Designing a nanobody against an HTH cro/C1-type domain

The target is an HTH cro/C1-type domain-containing protein from the Terrabacteria group.

Target sequence: MTNILQNEYRPDYVSAPGETLLETLNAMGMSQAELAKRMERPIKTINEIIQGKATITAETALQLERVLRIPASFWLKREQRYRESLAR

Starting nanobody, numbered sequentially along the chain: EVQLQASGGGLVQAGGSLRLSCAASGRTSSTFIMAWFRQAPGKEREFVTAILRVAGYTSYTDSVKGRFTISRDNAKNTVYLEMNSLKPEDTAVYYCATRNSFDMFAASRPEEYNYWGQGTQVTVSS

In silico complex, binder last:
């Protein structure tokens, strides 16, 4: 028996942090513009993080923690695992 | 407006395993954090684990790390608790709870949860 939700579970898959960020904003009903405003960052910076063009630095992770109340360590660990998956 | 139904409890020998389920119904669009708490007779309700449903971020109390795993099925508005290597001190009524906040820093505080299930008994015999 194949669980349809099991098809979304991929132990070796490492999602980009920007994908997780976009999903989180959608669930909150928060726009990228509103996130940028609350983080006191340019919207272009937020867009580049979501697109995977910019890394999540410690400063950015702390800003995400302050605004979204998800620990900075989550964002940093996700970024590190993603970058490791790309190097392989 | 949210109803939580916890199930899956039972009697098990030490070293055994159980899987608990907590299904949410009603206005589930804002059940962002779902958590498990437990209460043994004569003790206060204590935090076990929580999951932020959208991001999959999890938090565990130290005594269950490596033995318990929380997971989610967002399509069914359900979370699960896989309990392995059970010990007599895990004996308790397990309650699921939910809150409409994304704030994982407060996830261990029972007073921050607005909706609670009836609980399911887990008994671990030595």
């Amino acid at each position: 028996m194949t669980n349809i939700l099991q098809n979304e579970y991929r132990p070796d898959y490492v999602s980009a942090p920007g994908e997780t960020l976009l999903e989180t904003l959608n669930a909150m009903g928060m726009s990228q513009a509103e996130l940028a405003k609350r983080m006191e960052r340019p919207i272009k910076t937020i867009n580049e993080i979501i697109q995977g063009k910019a890394t999540i630095t410690a400063e950015t992770a702390l800003q995400l923690e302050r605004v979204l109340r998800i620990p900075a360590s989550f964002w940093l660990k996700r970024e590190q695992r993603y970058r490791e998956s790309l190097a392989r | 407006e949210v109803q939580l139904q916890a199930s899956g409890g039972g009697l098990v020998q030490a070293g055994g395993s159980l899987r608990l389920s907590c299904a949410a119904s009603g206005r589930t669009s804002s059940t962002f954090i779902m958590a498990w708490f437990r209460q043994a007779p004569g003790k206060e309700r204590e935090f076990v684990t929580a999951i932020l449903r959208v991001a999959g971020y999890t938090s565990y109390t130290d005594s269950v790390k490596g033995r318990f795993t929380i997971s989610r099925d967002n399509a069914k508005n359900t979370v699960y608790l896989e309990m392995n290597s059970l010990k007599p001190e895990d004996t308790a009524v397990y309650y699921c709870a939910t809150r409409n906040s994304f704030d994982m820093f407060a996830a261990s505080r029972p007073e921050e949860y607005n909706y609670w299930g009836q609980g399911t008994q887990v008994t671990v015999s030595s």

All structures and binding outcomes here are computed, not measured.

The first candidate is Phe102→Tyr/Asp103→Asn, both in the binder's CDR3 loop. Phe102 rests against the target's Ala27 and Met28, and Asp103 forms a salt bridge with the target's Arg69. This binder is predicted to stick much less well than the starting design, and it has no reliable pose. Tyrosine brings a hydroxyl to a greasy patch and asparagine gives up the negative charge, so either could be responsible.

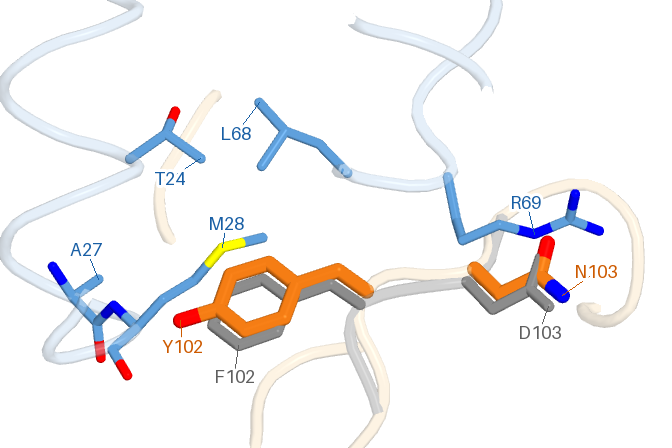
Phe102→Tyr/Asp103→Asn overlaid on the earlier pose, with old side chains in gray, new ones in orange, and target residues including Ala27, Met28 and Arg69 in blue. These views use one predicted model apiece and draw its polar contacts as dashes; the description keeps to bonds found in a majority of the models.

Next comes Ala55→Gly/Tyr57→Val/Asp103→Arg. In CDR2, Ala55 touches the target's Phe74 and Tyr57 lies against its Pro71 and Phe74, while Asp103 is the partner of Arg69. In a word, the prediction is worse, and by a lot. The binder finds no clear placement. Smaller side chains probably leave Phe74 uncovered, and arginine puts a positive charge opposite another.

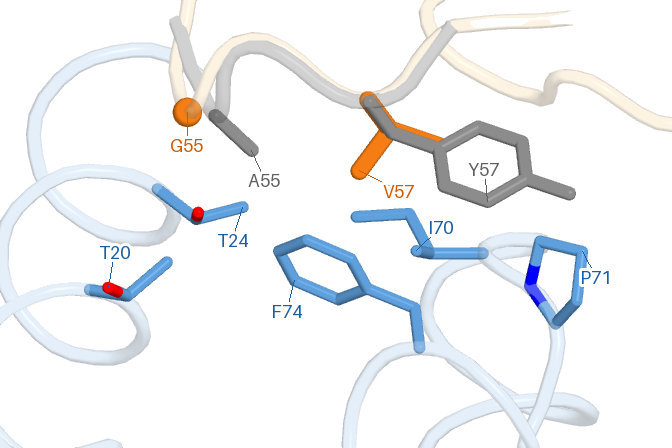
Ala55→Gly/Tyr57→Val overlaid on the earlier pose, near the target's Ile70, Pro71 and Phe74.

Val54→His/Phe102→Tyr/Phe105→Glu changes three hydrophobic binder residues. Val54 meets the target's helix at Glu23, Thr24 and Ala27, Phe102 covers Ala27 and Met28, and Phe105 lies across Glu65, Arg69 and Pro71. The modelled association deteriorates sharply, leaving the pose uncertain. Every edit adds polarity, and Glu105 may also be repelled by the target's Glu65.

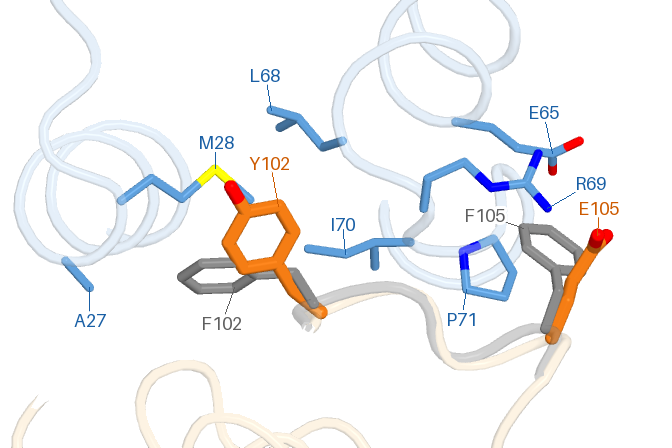
Phe102→Tyr/Phe105→Glu overlaid on the earlier pose, with the target's Ala27, Met28, Glu65, Arg69 and Pro71.

Phe102→Leu/Phe105→Leu trades both CDR3 rings, one on Ala27 and Met28 and the other on Glu65, Arg69 and Pro71, for smaller hydrophobic side chains. Adding these edits is expected to make binding weaker, though the drop is less severe than in the earlier candidates. No dependable pose emerges. Shrinking both residues together may remove too much packing surface.

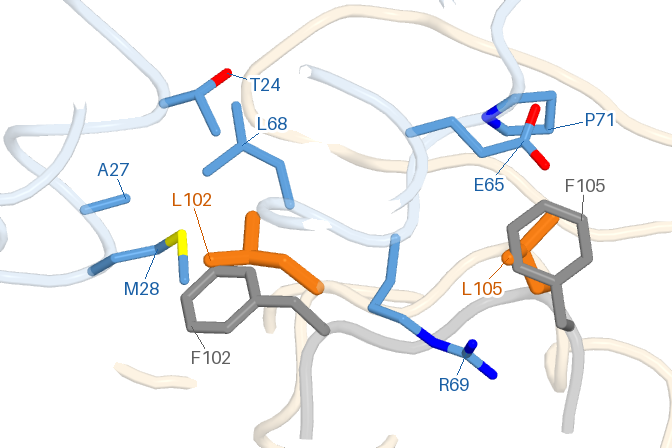
Phe102→Leu/Phe105→Leu among the target's Ala27, Met28, Glu65, Arg69 and Pro71.

Phe102→Val/Phe105→Asp replaces the same two rings with a short branched side chain and an acid. This candidate is predicted to hold the target far more poorly than the starting design, with no settled orientation. Valine may be too short to reach Ala27 and Met28, and aspartate is an unlikely fit between Glu65 and Pro71, even with Arg69 nearby.

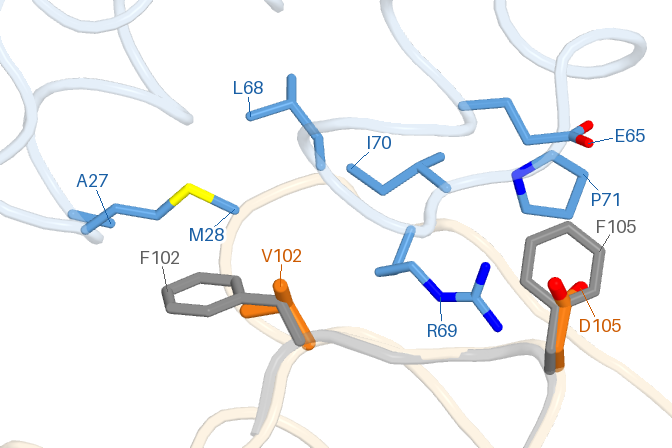
Phe102→Val/Phe105→Asp overlaid on the earlier pose, beside the target's Ala27, Met28, Glu65 and Arg69.

In Ala55→Ile/Phe105→Leu, the binder's Ala55, which touches only Phe74, grows, while Phe105, on Glu65, Arg69 and Pro71, shrinks. My one-word summary of the prediction is better. Ile55 now reaches the target's Thr20 and Ile70 as well as Phe74, apparently filling space that alanine leaves empty. Leu105 keeps the ring's partners and gains a backbone-to-backbone hydrogen bond with Arg69. The credit can't be divided, but leucine can evidently work at 105, which casts suspicion on Leu102 in the earlier double-leucine candidate. Both edits carry forward into the best design so far.

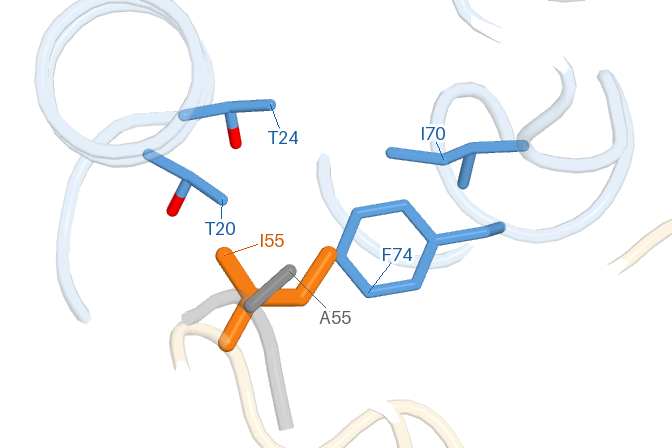
Ala55→Ile with the target's Thr20, Thr24, Ile70 and Phe74.

Tyr57→Val/Leu105→Trp alters the binder residues on either side of the target's Pro71. Tyr57 also touches Phe74, and Leu105 also touches Glu65 and Arg69. Against the best design so far, the computed association falls off steeply. Val57 contacts Ile70 and Phe74 but loses Pro71. Trp105 keeps leucine's neighbours but lacks its backbone hydrogen bond, perhaps because the bulky ring holds the loop away from Arg69.

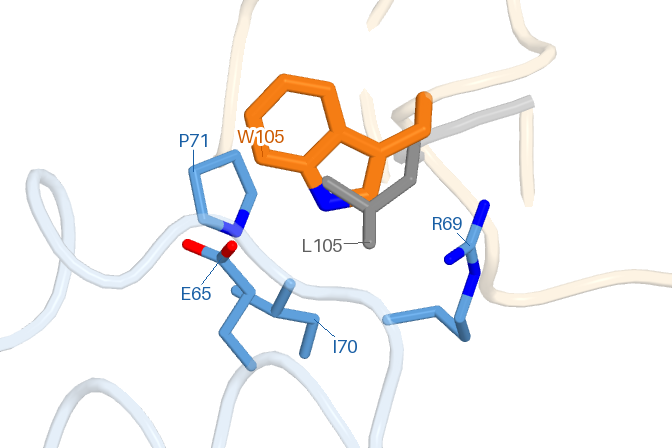
Leu105→Trp next to the target's Glu65, Arg69, Ile70 and Pro71.

The next candidate is Phe32→Trp/Met104→Asp. The binder's Phe32, in CDR1, only grazes Ala27, and Met104 makes its own backbone hydrogen bond with Arg69. These edits should make binding much weaker, according to the prediction, and the pose becomes unreliable. Tryptophan may crowd the edge of the interface. Aspartate could in principle keep the backbone bond, but its charge may unsettle the loop that presents it.

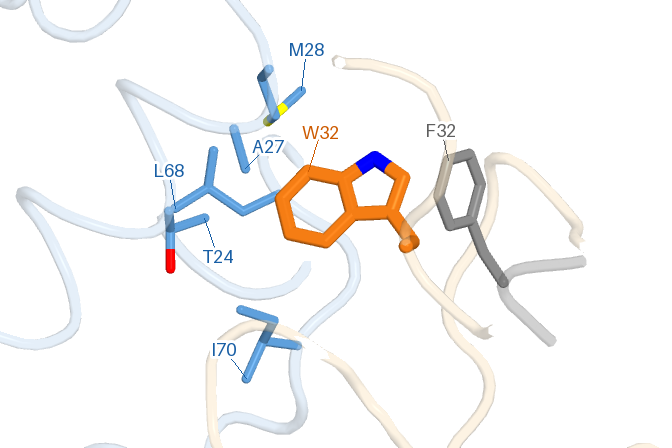
Phe32→Trp near the target's Thr24, Ala27 and Met28.

Tyr57→Trp/Leu105→Thr enlarges the ring on Pro71 and Phe74 and shortens the side chain on Glu65, Arg69 and Pro71. The resulting binder is predicted to stick far less well than the best design so far, and can't be placed with confidence. Threonine offers less hydrophobic surface than leucine, and tryptophan may not fit where tyrosine does.

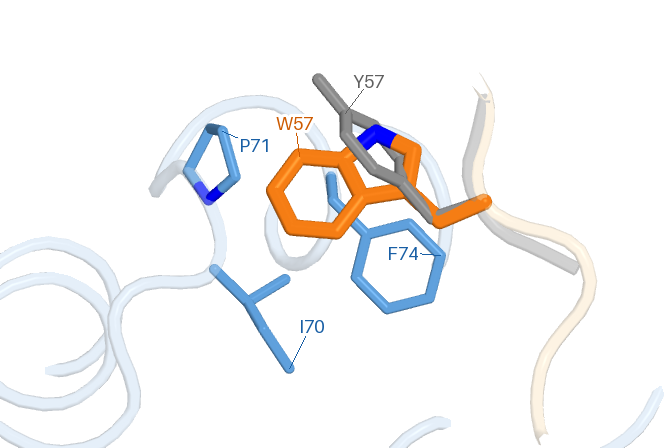
Tyr57→Trp overlaid on the earlier pose, by the target's Ile70, Pro71 and Phe74.

Tyr57→Leu/Leu105→Tyr swaps the two residues that flank the target's Pro71. The predicted verdict is much worse. Leu57 still touches Pro71 and Phe74, and Tyr105 sits against Arg69 and Pro71 while hydrogen bonding to Glu65. But the binder shifts, and both Met104 and residue 105 lose their backbone bonds to Arg69. A new side-chain hydrogen bond looks like poor compensation for that backbone pairing.

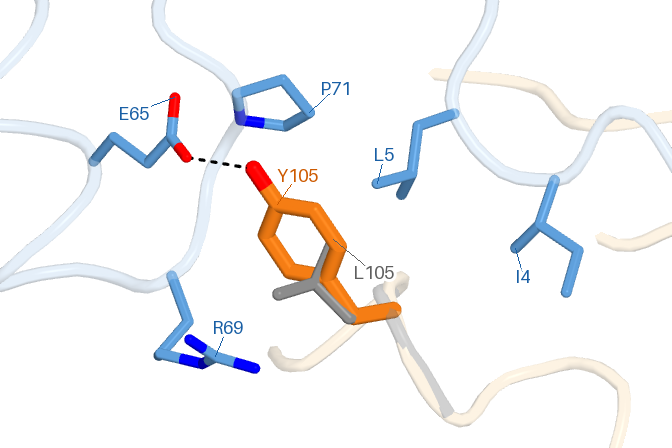
Leu105→Tyr with the earlier binder overlaid on the new pose, showing the target's Glu65, Arg69 and Pro71.

Tyr57→Phe/Asp103→Trp removes the hydroxyl from the ring on Pro71 and Phe74 and replaces the acid paired with Arg69. The modelled association deteriorates badly, and no trustworthy pose remains. Phenylalanine is the milder change, so I suspect the exchange of a salt bridge for a large neutral ring, although neither edit is tested alone.

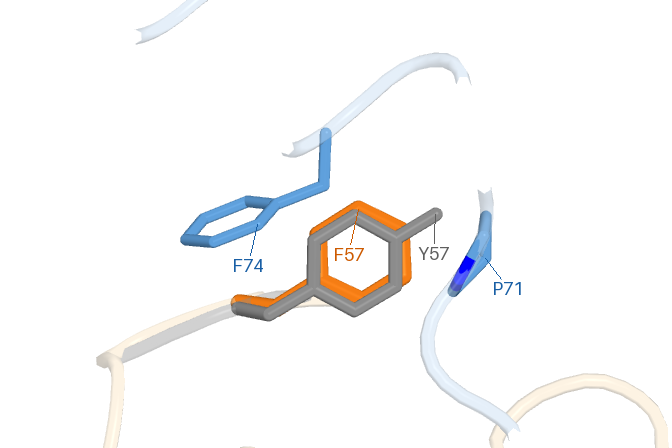
Tyr57→Phe beside the target's Pro71 and Phe74.

Phe102→Leu/Met104→Glu changes the ring on Ala27 and Met28 along with a residue whose backbone pairs with Arg69. Expected binding is far weaker with these edits, and the binder's position is unresolved. Leucine at 102 and an acid at 104 have each appeared in a losing candidate already, so reduced packing and an unwelcome charge are both plausible causes.

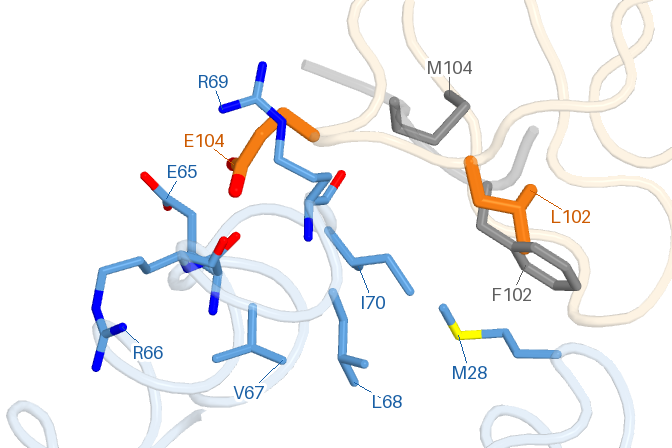
Phe102→Leu/Met104→Glu overlaid on the earlier pose, with the target's Met28, Glu65, Leu68 and Arg69.

Then comes Val54→Thr/Asp103→His/Leu105→Lys. In the best design so far, Val54 touches Ala27, Asp103 pairs with Arg69, and Leu105 spans Glu65, Arg69 and Pro71. This binder is predicted to cling to the target much less well, with no convincing pose. Lysine might have paired with Glu65, but removing an acid and adding a base probably makes CDR3 a poor match for Arg69.

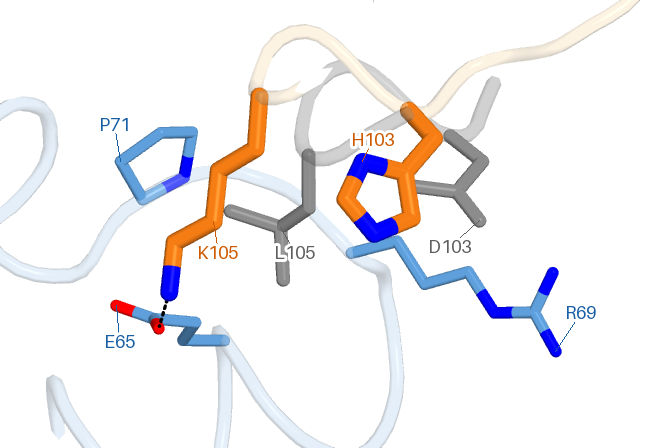
Leu105→Lys/Asp103→His with the target's Glu65, Arg69 and Pro71.

Phe32→His/Ala106→Thr works at the rim, where the binder's Phe32 brushes Ala27 and its Ala106, in CDR3, has no lasting contact with the target. In a word, the computed result is better. His32 makes no consistent contact, and Thr106 just reaches Arg69. Such light contacts don't explain the gain, though the edits may help the loops hold their shape. Both are kept in the best design so far.

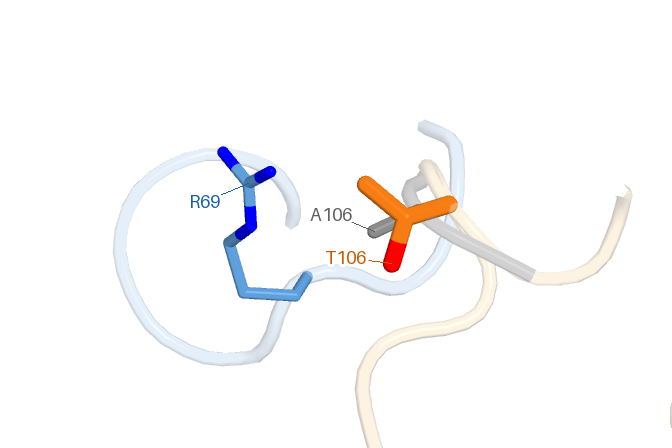
Ala106→Thr near the target's Arg69.

Leu52→Asn/Phe102→Met changes a CDR2 residue resting on the target's Ile70 and the ring on Ala27 and Met28. The predicted association holds about steady. Asn52 lets go of Ile70, while Met102 keeps Ala27 and Met28 and adds Thr24. Elsewhere, the binder's His32 meets Ala27, its Val54 meets Glu23, and its Ile55 gains a backbone hydrogen bond to the target's Arg78. Long, flexible methionine seems able to stand in for the ring, and the new contacts may offset the lost one. Neither edit is carried forward.

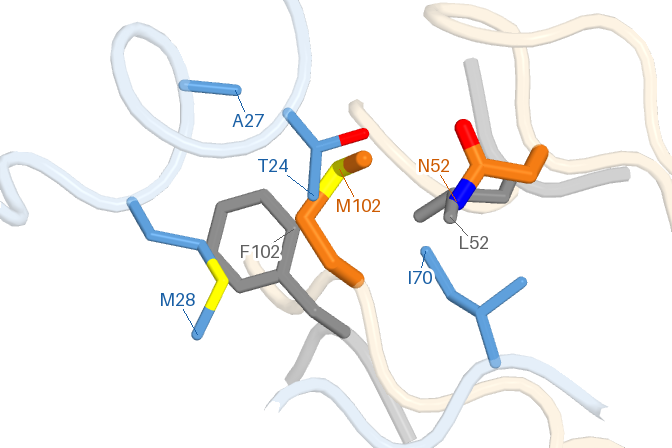
Phe102→Met/Leu52→Asn with the target's Thr24, Ala27, Met28 and Ile70.

Thr31→Val/Thr58→Ala/Arg99→Ser makes an edit in each of the binder's CDRs, all at positions without steady target contact. Adding them is predicted to make binding tighter. The new residues don't engage the target either, so contacts offer no explanation, and an indirect effect on loop shape or charge is only a guess. All three are kept.

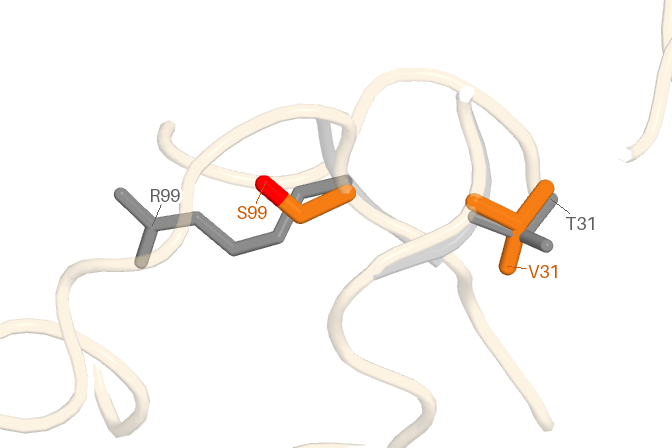
Thr31→Val/Arg99→Ser, with no target residue close enough to be drawn.

That candidate is the best overall. It carries Thr31→Val/Phe32→His/Ala55→Ile/Thr58→Ala/Arg99→Ser/Phe105→Leu/Ala106→Thr, has a confidently modelled interface, and is predicted to bind far better than the starting design.

Final sequence: EVQLQASGGGLVQAGGSLRLSCAASGRTSSVHIMAWFRQAPGKEREFVTAILRVIGYASYTDSVKGRFTISRDNAKNTVYLEMNSLKPEDTAVYYCATSNSFDMLTASRPEEYNYWGQGTQVTVSS

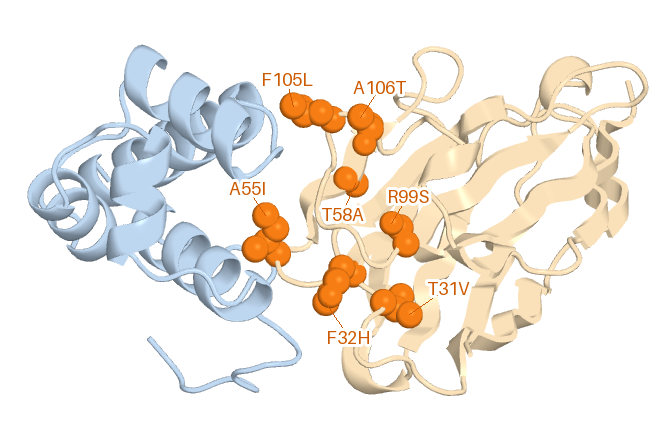
The whole final complex, with the target in pale blue, the binder in pale orange, and side chains that differ from the start as orange spheres.

The predictions favor a binder that covers the target's hydrophobic surface and pairs closely with Arg69. In CDR2, that means isoleucine at 55 against Thr20, Ile70 and Phe74, and tyrosine at 57 on Pro71 and Phe74, supported by Val54 on Ala27 and Leu52 on Ile70, though Leu52 appears replaceable. In CDR3, they favor phenylalanine, or possibly methionine, at 102 over Ala27 and Met28, and aspartate at 103 for the salt bridge. Met104 and Leu105 supply the backbone hydrogen bonds to Arg69, with the leucine also lying against Glu65 and Pro71.

The changes to avoid are those that recur in candidates with weaker predicted binding: replacing Asp103 or Tyr57, putting an acid at 104, making 54 polar, using tyrosine, leucine or valine at 102, and making 105 charged, polar or as bulky as tryptophan. These edits always come in combination, so each warning is an inference. With the central contacts intact, the predictions also reward some changes at the rim and in loop positions that never touch the target.